Client: The target is an ArsC family transcriptional regulator from Eubacteriales, and the site is a mostly helical patch with adjoining loop residues.

Its sequence is: MIQLYISKKNFDAQKAERFFKERRVQVQVMDLKKHKLGERELQTMAKDVGMQGLLDREDKRAKEHPACYCNIDSVIMTAIQENPWLLKSPIVRSGQKCTIGYQPEIWESWLKADK

The starting nanobody is: EVQLVESGGGLVQPGGSLRLSCAASGFTFSRYYMSWVRQAPGKGLEWVATITPDGSEIDYVDSVKGRFTISRDNAKKSLYLQMNSLRAEDTAVYYCAAFNFTSDSGGDYRMYRGQGTLVTVSS

This is the structural model for those sequences.
Amino acid sequence: MIQLYISKKNFDAQKAERFFKERRVQVQVMDLKKHKLGERELQTMAKDVGMQGLLDREDKRAKEHPACYCNIDSVIMTAIQENPWLLKSPIVRSGQKCTIGYQPEIWESWLKADK
Amino acid sequence: EVQLVESGGGLVQPGGSLRLSCAASGFTFSRYYMSWVRQAPGKGLEWVATITPDGSEIDYVDSVKGRFTISRDNAKKSLYLQMNSLRAEDTAVYYCAAFNFTSDSGGDYRMYRGQGTLVTVSS
């Protein structure tokens, strides 16, 4: 099952939606206004980039947010849970596997392995 | 009314020490992250140190690591900064800041800052 997290509808998020639609792959779109991001969920996303690597530091609102200036993982995690727009977009999960941003080659390899 | 009142600033020679205090009122101090933020003359704000509500986690800007110690006393609603081995580049107005993350639709955060206390490091 592919899970798609779109904290912001940027160009890469639109390309990710199109990627799976063109391949007729069902995705679960995680509506971050309704879905509360859990601690384990965020830790899985942060596995390769760290909690600090989840922050969309190029976002103008993020540049004003205290979480972008505090190098404490618990602060960043709580900030993202309460303010999901801080999270980079898109994030794509398949079980324990996770990508940040537009990663079509990795997604192709996931789809081939599933078949 | 939220108040954050800093004290303990002054003039010191390079290599000297100062201890800053911040007295807080008007909010639930033990639920807030606390920071010291400084502004050198003609420069922007720099986040110097941050401490979690229960005091279990602390971070410092690299330039003050090993010289400054942030602490808090939740019973006294007070935040502290022990500054040792002071250098001329530490000259700034030092502000006590409090923040937490509010839960509401749209997401946001709440932040308060005091009026500041001047630290001057000069021969």

How do they meet?

Consultant: Every structure and outcome here is a prediction, with no measured affinity behind it. Numbering is sequential along each chain, rather than by an antibody scheme. The nanobody's CDR2 meets the target's C70, N71 and I72 loop, while CDR3 covers the helical surface around H65 and P66.

Client: The first design is P53Q+I58T, in CDR2. P53 has no steady target contact, and I58 only grazes target I72. What happens?

Consultant: It ranks higher than the start and becomes the running best, so both changes carry forward. Q53 still lacks a steady partner and T58 still grazes I72, so the contacts don't explain the gain.

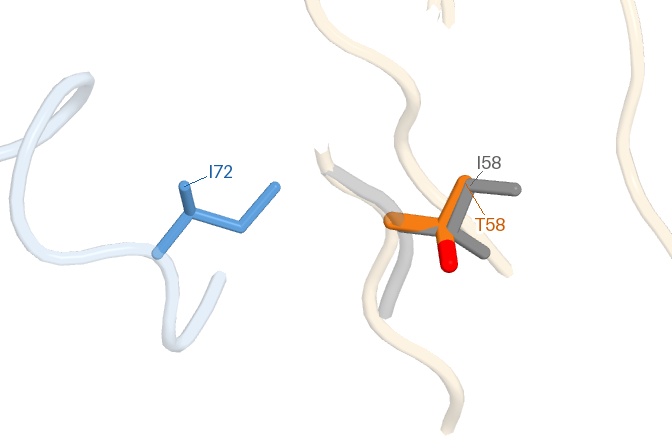
I58T beside target I72, with the old side chain gray, the new one orange and target residues blue. Here and below, any dashes link polar atoms that lie close in one sampled model; the discussion ignores those that don't recur across predictions.

Client: What about Y33F+T50I? Y33, in CDR1, rests on target V75, and T50, in CDR2, on target C70 and I72.

Consultant: Predicted binding is much weaker than for the running best. F33 touches target V75 and T78, while I50 trades the loop for V75. Losing that loop contact may matter, as may either missing hydroxyl.

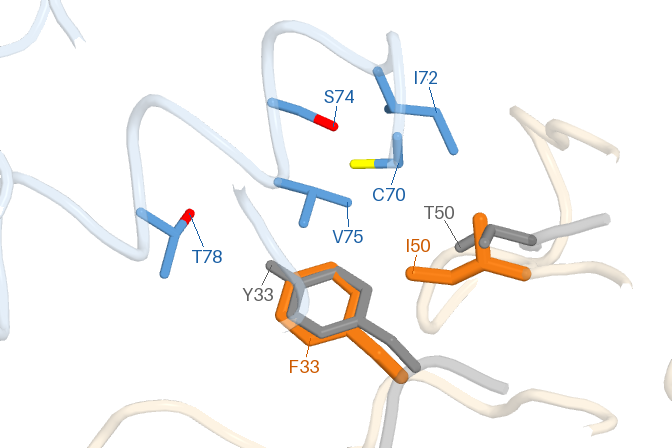
Y33F+T50I with target C70, I72, S74, V75 and T78.

Client: F101L+Y109M changes CDR3. F101 lies against target H65, V75, T78, A79 and E82. Y109 touches target H65 and P66 and hydrogen-bonds to the E64 backbone.

Consultant: That ranks far lower. The pose shifts, with L101 keeping only target V75 and M109 meeting P66 and V75. These flexible side chains probably cover the helical surface less well than broad aromatic rings.

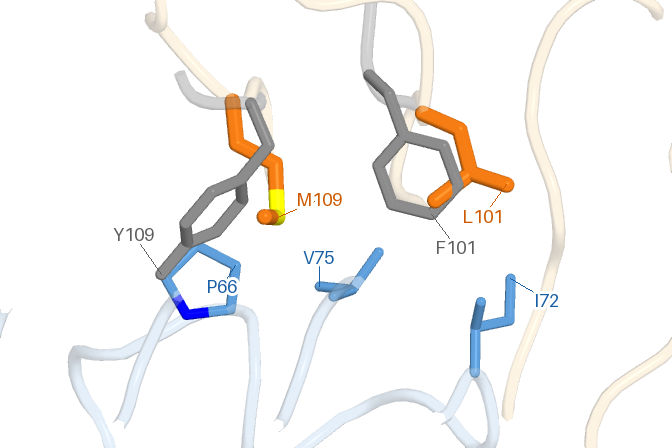
F101L+Y109M with target P66, I72 and V75, the old binder laid onto the new pose.

Client: And F99R+D108L, also in CDR3? F99 sits on target P66, and D108's backbone hydrogen-bonds to target N83.

Consultant: It is a much poorer predicted binder. In a shifted pose, R99 forms a salt bridge with target E82 and L108 meets target R61, but binder E57 loses its bond to target S74. A new charge pair apparently cannot repay the disruption elsewhere.

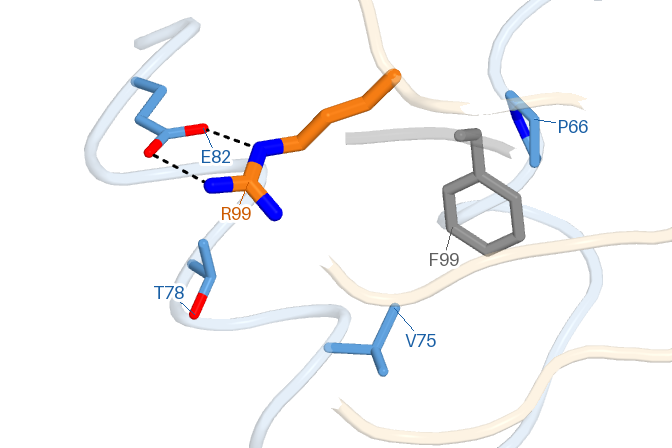
F99R with target P66, V75, T78 and E82.

Client: How does D59T+D108T fare? D59, in CDR2, hydrogen-bonds to target N71's backbone and touches N71 and I72. D108 has its backbone bond to target N83.

Consultant: By the model, it is far less likely to bind. T59 keeps both neighbors without the hydrogen bond, and T108 only brushes N83. Threonine may be too short to replace D59's carboxylate, though either change could be responsible.

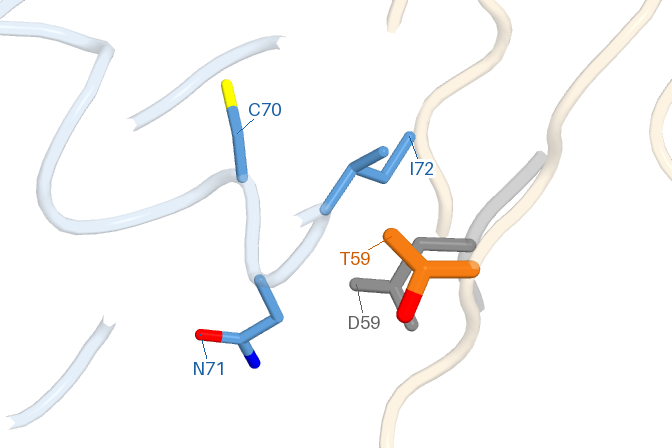
D59T with target C70, N71 and I72.

Client: T50N+D59E alters two residues on the target loop, where T50 touches C70 and I72, and D59 holds N71 and I72.

Consultant: It ranks far below the running best. The nanobody cannot be placed with confidence, so there are no reliable new contacts to explain why.

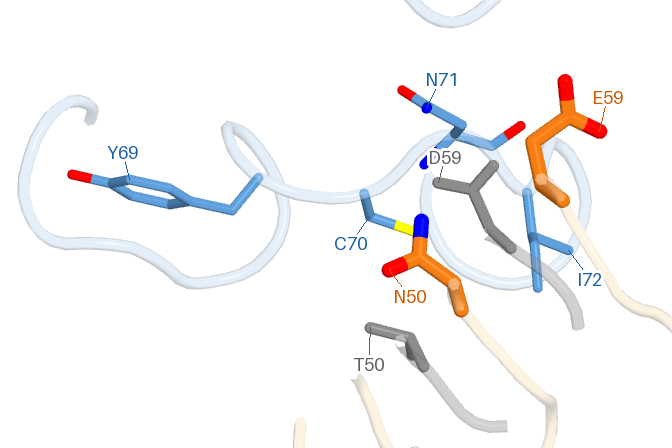
T50N+D59E with target Y69, C70, N71 and I72.

Client: What of D108G+Y109D? D108 bonds to target N83, and Y109 engages target E64, H65 and P66.

Consultant: Predicted binding is far weaker. G108 has no steady contact, and D109 makes just a hydrogen bond to H65. The ring's packing is probably missed, and glycine may also loosen CDR3.

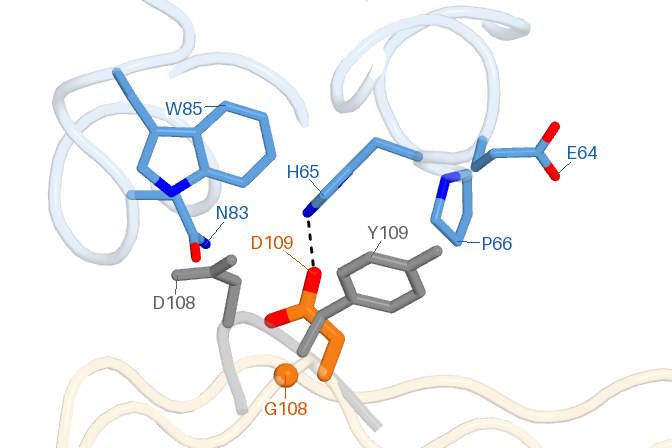
D108G+Y109D with target E64, H65, P66, N83 and W85.

Client: Y33E+Y109H replaces two tyrosines, the first on target V75, the second on target E64, H65 and P66.

Consultant: The result is a much poorer predicted binder. E33 still touches V75, but H109 has no steady partner, and binder F101 loses target V75 and T78. Histidine may be too small or polar here, and a charge beside valine may add to the cost.

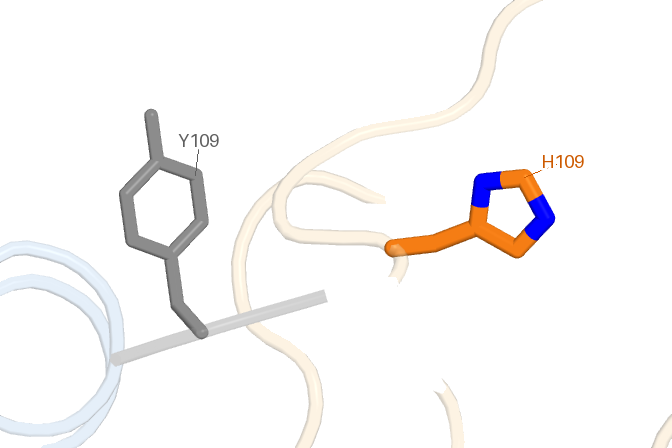
Y109H, the old binder laid onto the new pose, with no target residue close enough to draw.

Client: And T52Y+T58V in CDR2? T52 rests against target I72, which T58 only skims.

Consultant: This design ranks lower. The nanobody adopts a different pose, with Y52 just brushing I72 and V58 making no steady contact. Tyrosine may be too bulky for the space beside I72.

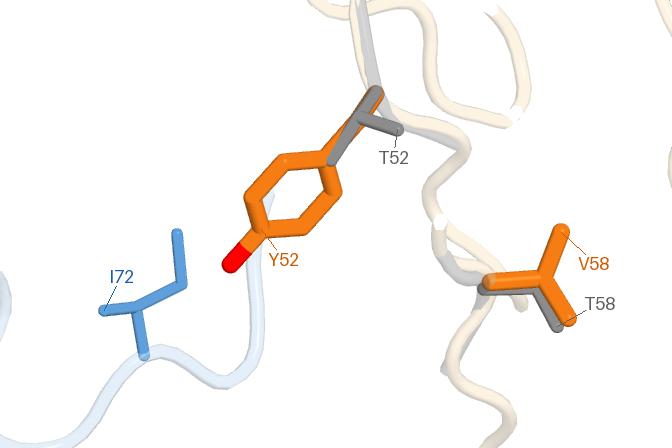
T52Y+T58V with target I72, the old binder laid onto the new pose.

Client: What does Y33P+D59E do? Y33 touches target V75, while D59 bonds to target N71 and touches I72.

Consultant: It makes predicted binding much weaker. P33 keeps V75, but E59 retains only I72. Binder E57 loses its bond to target S74, and binder F101 loses target H65 and T78. Glutamate's extra carbon plausibly misplaces the carboxylate, and proline may distort CDR1.

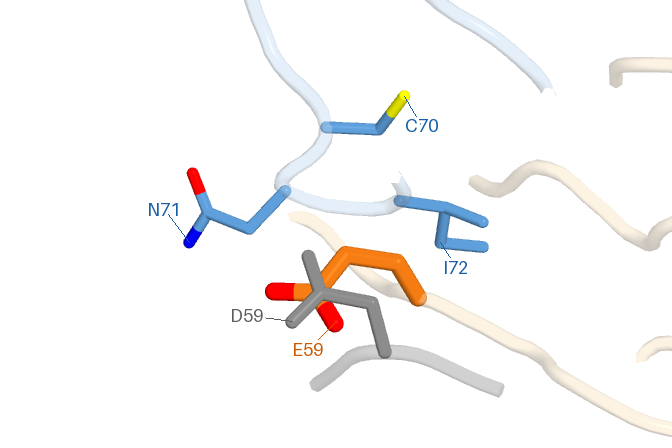
D59E with target C70, N71 and I72.

Client: Take T52M+D59V. Both old residues touch target I72, and D59 also bonds to the target's N71 backbone.

Consultant: It ranks far lower. M52 has no steady partner, and V59 touches N71 without the bond, which its side chain cannot make. The pose shifts, bringing binder S35, V37 and L45 onto target Y69, but that seems a poor substitute for CDR2's hold on the loop.

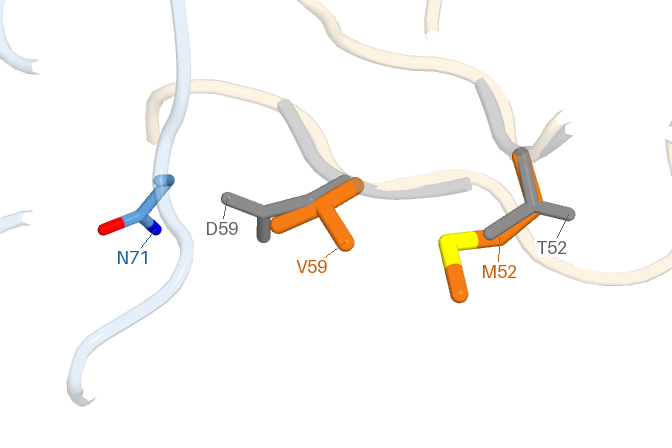
T52M+D59V with target N71, the old binder laid onto the new pose.

Client: How about T50F+E57Y? T50 meets target C70 and I72. E57, also in CDR2, touches target I72 and hydrogen-bonds to S74.

Consultant: By the model, it is less likely to bind. In a different pose, F50 spans target C70, N71 and I72, while Y57 has no steady contact. The larger rings may force the rearrangement, at the expense of the S74 bond.

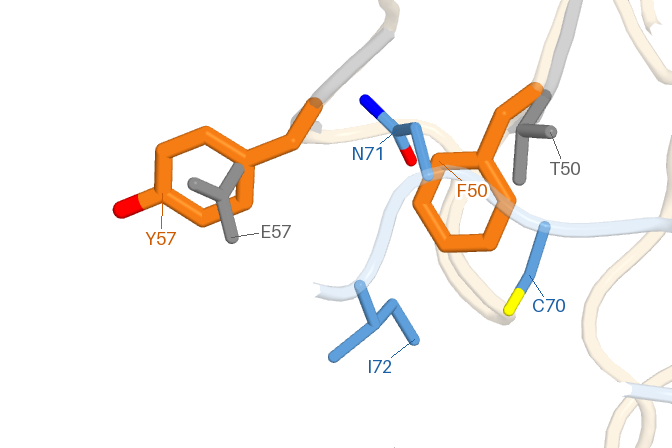
T50F+E57Y with target C70, N71 and I72, the old binder laid onto the new pose.

Client: And Y33F+Y109R? Y33 sits on target V75, and Y109 lies on target H65 and P66 while bonding to E64.

Consultant: That is a far poorer predicted binder. F33 keeps V75, but R109 only skims H65 and P66. Binder F101 gains a backbone bond to target N83. Lost ring packing is a likely cause, although Y33F is never tried alone and may contribute.

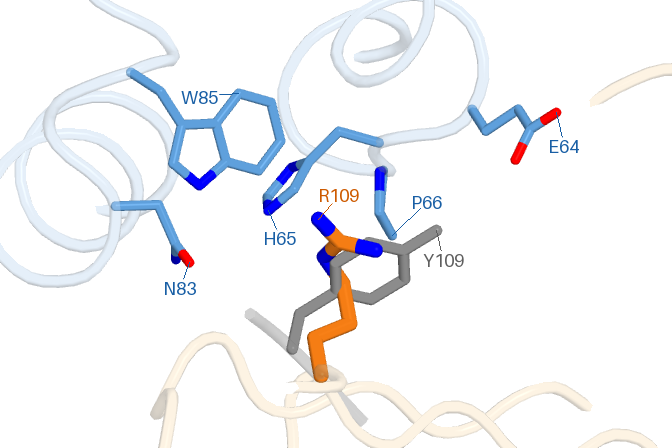
Y109R with target E64, H65, P66, N83 and W85.

Client: D59Q+D108A changes the aspartates that hydrogen-bond to target N71 and N83, respectively. Where does it land?

Consultant: Far lower than the running best. The pose shifts, Q59 merely grazes target N71 and I72, and A108 has no steady contact. D108 bonds through its backbone, but its side chain may help hold that backbone in place.

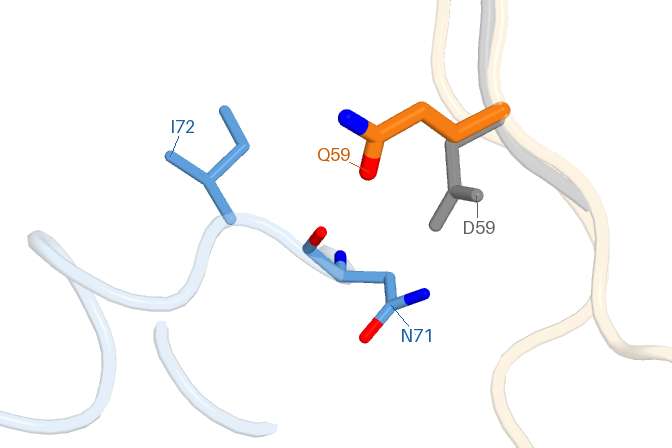
D59Q with target N71 and I72, the old binder laid onto the new pose.

Client: What about F101V+Y109R? F101 spans target H65, V75, T78, A79 and E82, and Y109 covers target E64, H65 and P66.

Consultant: Predicted binding is much weaker. V101 keeps H65, T78 and A79 and adds a backbone bond to target N83, while R109 only brushes E64. Valine seems too small to span the patch, and arginine forms no salt bridge to offset the lost packing.

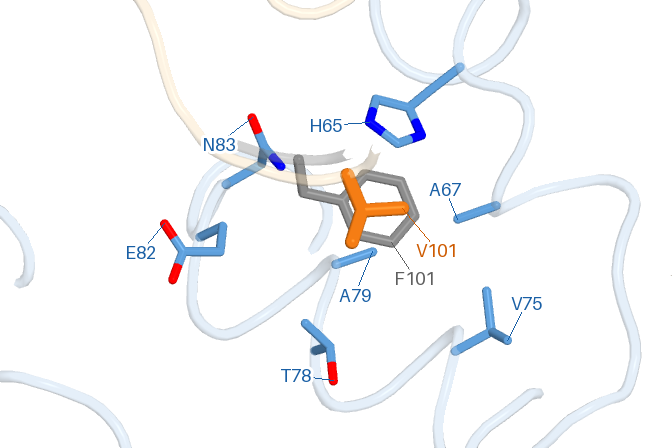
F101V with target H65, A67, V75, T78, A79, E82 and N83.

Client: And T52N+D59Q? T52 leans on target I72, as does D59 alongside its bond to target N71.

Consultant: The model makes it far less likely to bind. The pose is different, and N52 has no steady contact. Q59 touches N71 and bonds to its backbone but loses I72, which suggests that the bond alone is not enough.

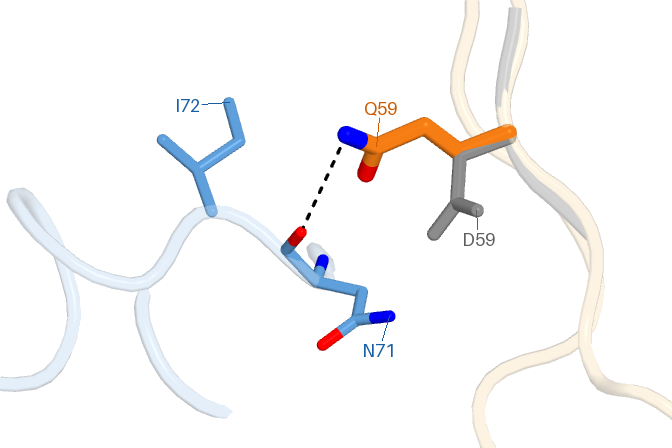
D59Q with target N71 and I72, the old binder laid onto the new pose.

Client: How does T52I+Y109F fare? T52 touches target I72. Y109 lies on target H65 and P66 and bonds to the E64 backbone.

Consultant: It ranks higher and becomes the running best, carrying both changes forward. I52 stays on I72, and F109 lies against E64, H65 and P66 without the hydrogen bond. Binder D108 now also nestles against target N83. Isoleucine plausibly suits the nonpolar I72, and the ring at 109 seems to matter more than its hydroxyl, but neither change can take sole credit.

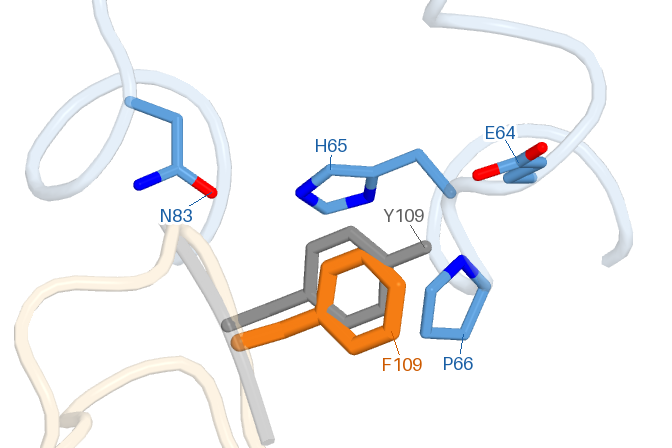
Y109F with target E64, H65, P66 and N83.

Client: From there, what about F101V+D108L? F101 now touches target H65, A67, V75, T78, A79 and E82. D108 touches and hydrogen-bonds to target N83 and W85.

Consultant: It is a much poorer predicted binder. V101 reaches only H65, T78 and A79, L108 has no steady partner, and binder F109 loses target E64. Reduced coverage and lost polar bonds probably both contribute.

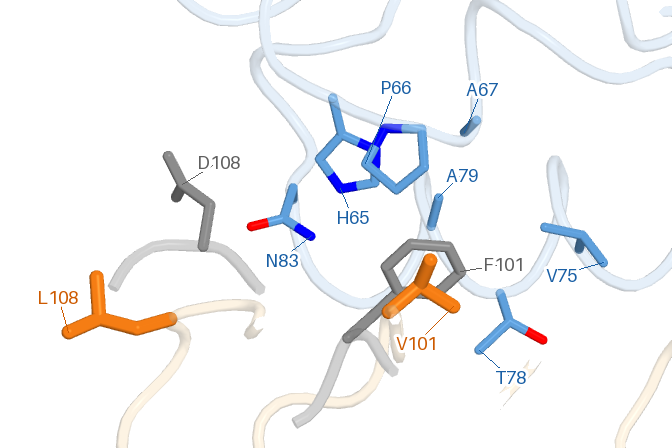
F101V+D108L with target H65, P66, A67, V75, T78, A79 and N83.

Client: Q53P+F109Y restores two starting residues. Q53 has no steady target contact, and F109 lies against target E64, H65 and P66.

Consultant: It ranks far below the running best. P53 has no steady partner either, and Y109 regains the E64 backbone bond while keeping H65 and P66. However, binder F101 loses target A67, and binder D108 loses its bond to target W85. The hydroxyl may nudge CDR3 out of position, or proline may constrain CDR2.

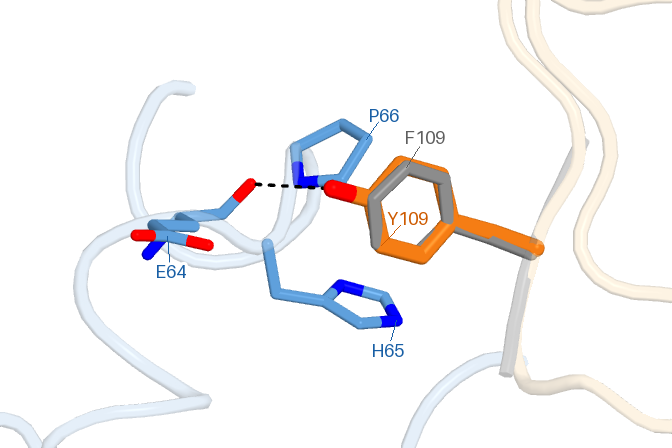
F109Y with target E64, H65 and P66.

Client: Which design is best overall?

Consultant: The one carrying T52I+P53Q+I58T+Y109F. It ranks far higher than the start, and its interface is predicted with confidence.

Its sequence is: EVQLVESGGGLVQPGGSLRLSCAASGFTFSRYYMSWVRQAPGKGLEWVATIIQDGSETDYVDSVKGRFTISRDNAKKSLYLQMNSLRAEDTAVYYCAAFNFTSDSGGDFRMYRGQGTLVTVSS

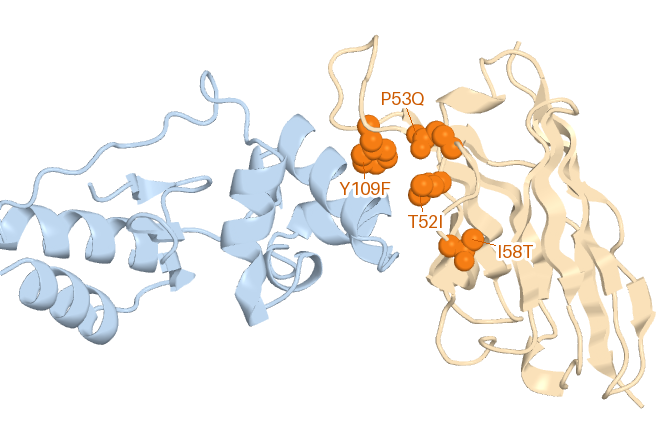
The whole final complex, with the target pale blue, the binder pale orange and side chains that differ from the start as orange spheres.

Client: So what does this target want from a binder?

Consultant: The changes come in pairs, so preferences at single positions are inferences. On the helical surface, the predictions favor two aromatic rings: binder F101 across target H65, A67, V75, T78, A79 and E82, and binder F109 against target E64, H65 and P66. Beside them, they favor aspartate at binder 108, bonding to target N83 and W85.

Around the target's loop, they favor binder D59 for the N71 backbone, a small T50 and a nonpolar I52 against target I72, and binder E57 bonding to target S74. Binder Y33, W47 and F99 add aromatic packing around target V75, Y69 and P66. Binder Q53 and T58 are worth keeping despite little direct contact.

The predictions disfavor smaller aliphatic residues at binder 101, charged or flexible ones at 109, bulky rings at 50 or 52, and every replacement tried for D59 or D108. They also argue against gaining a new contact at the cost of shifting the pose.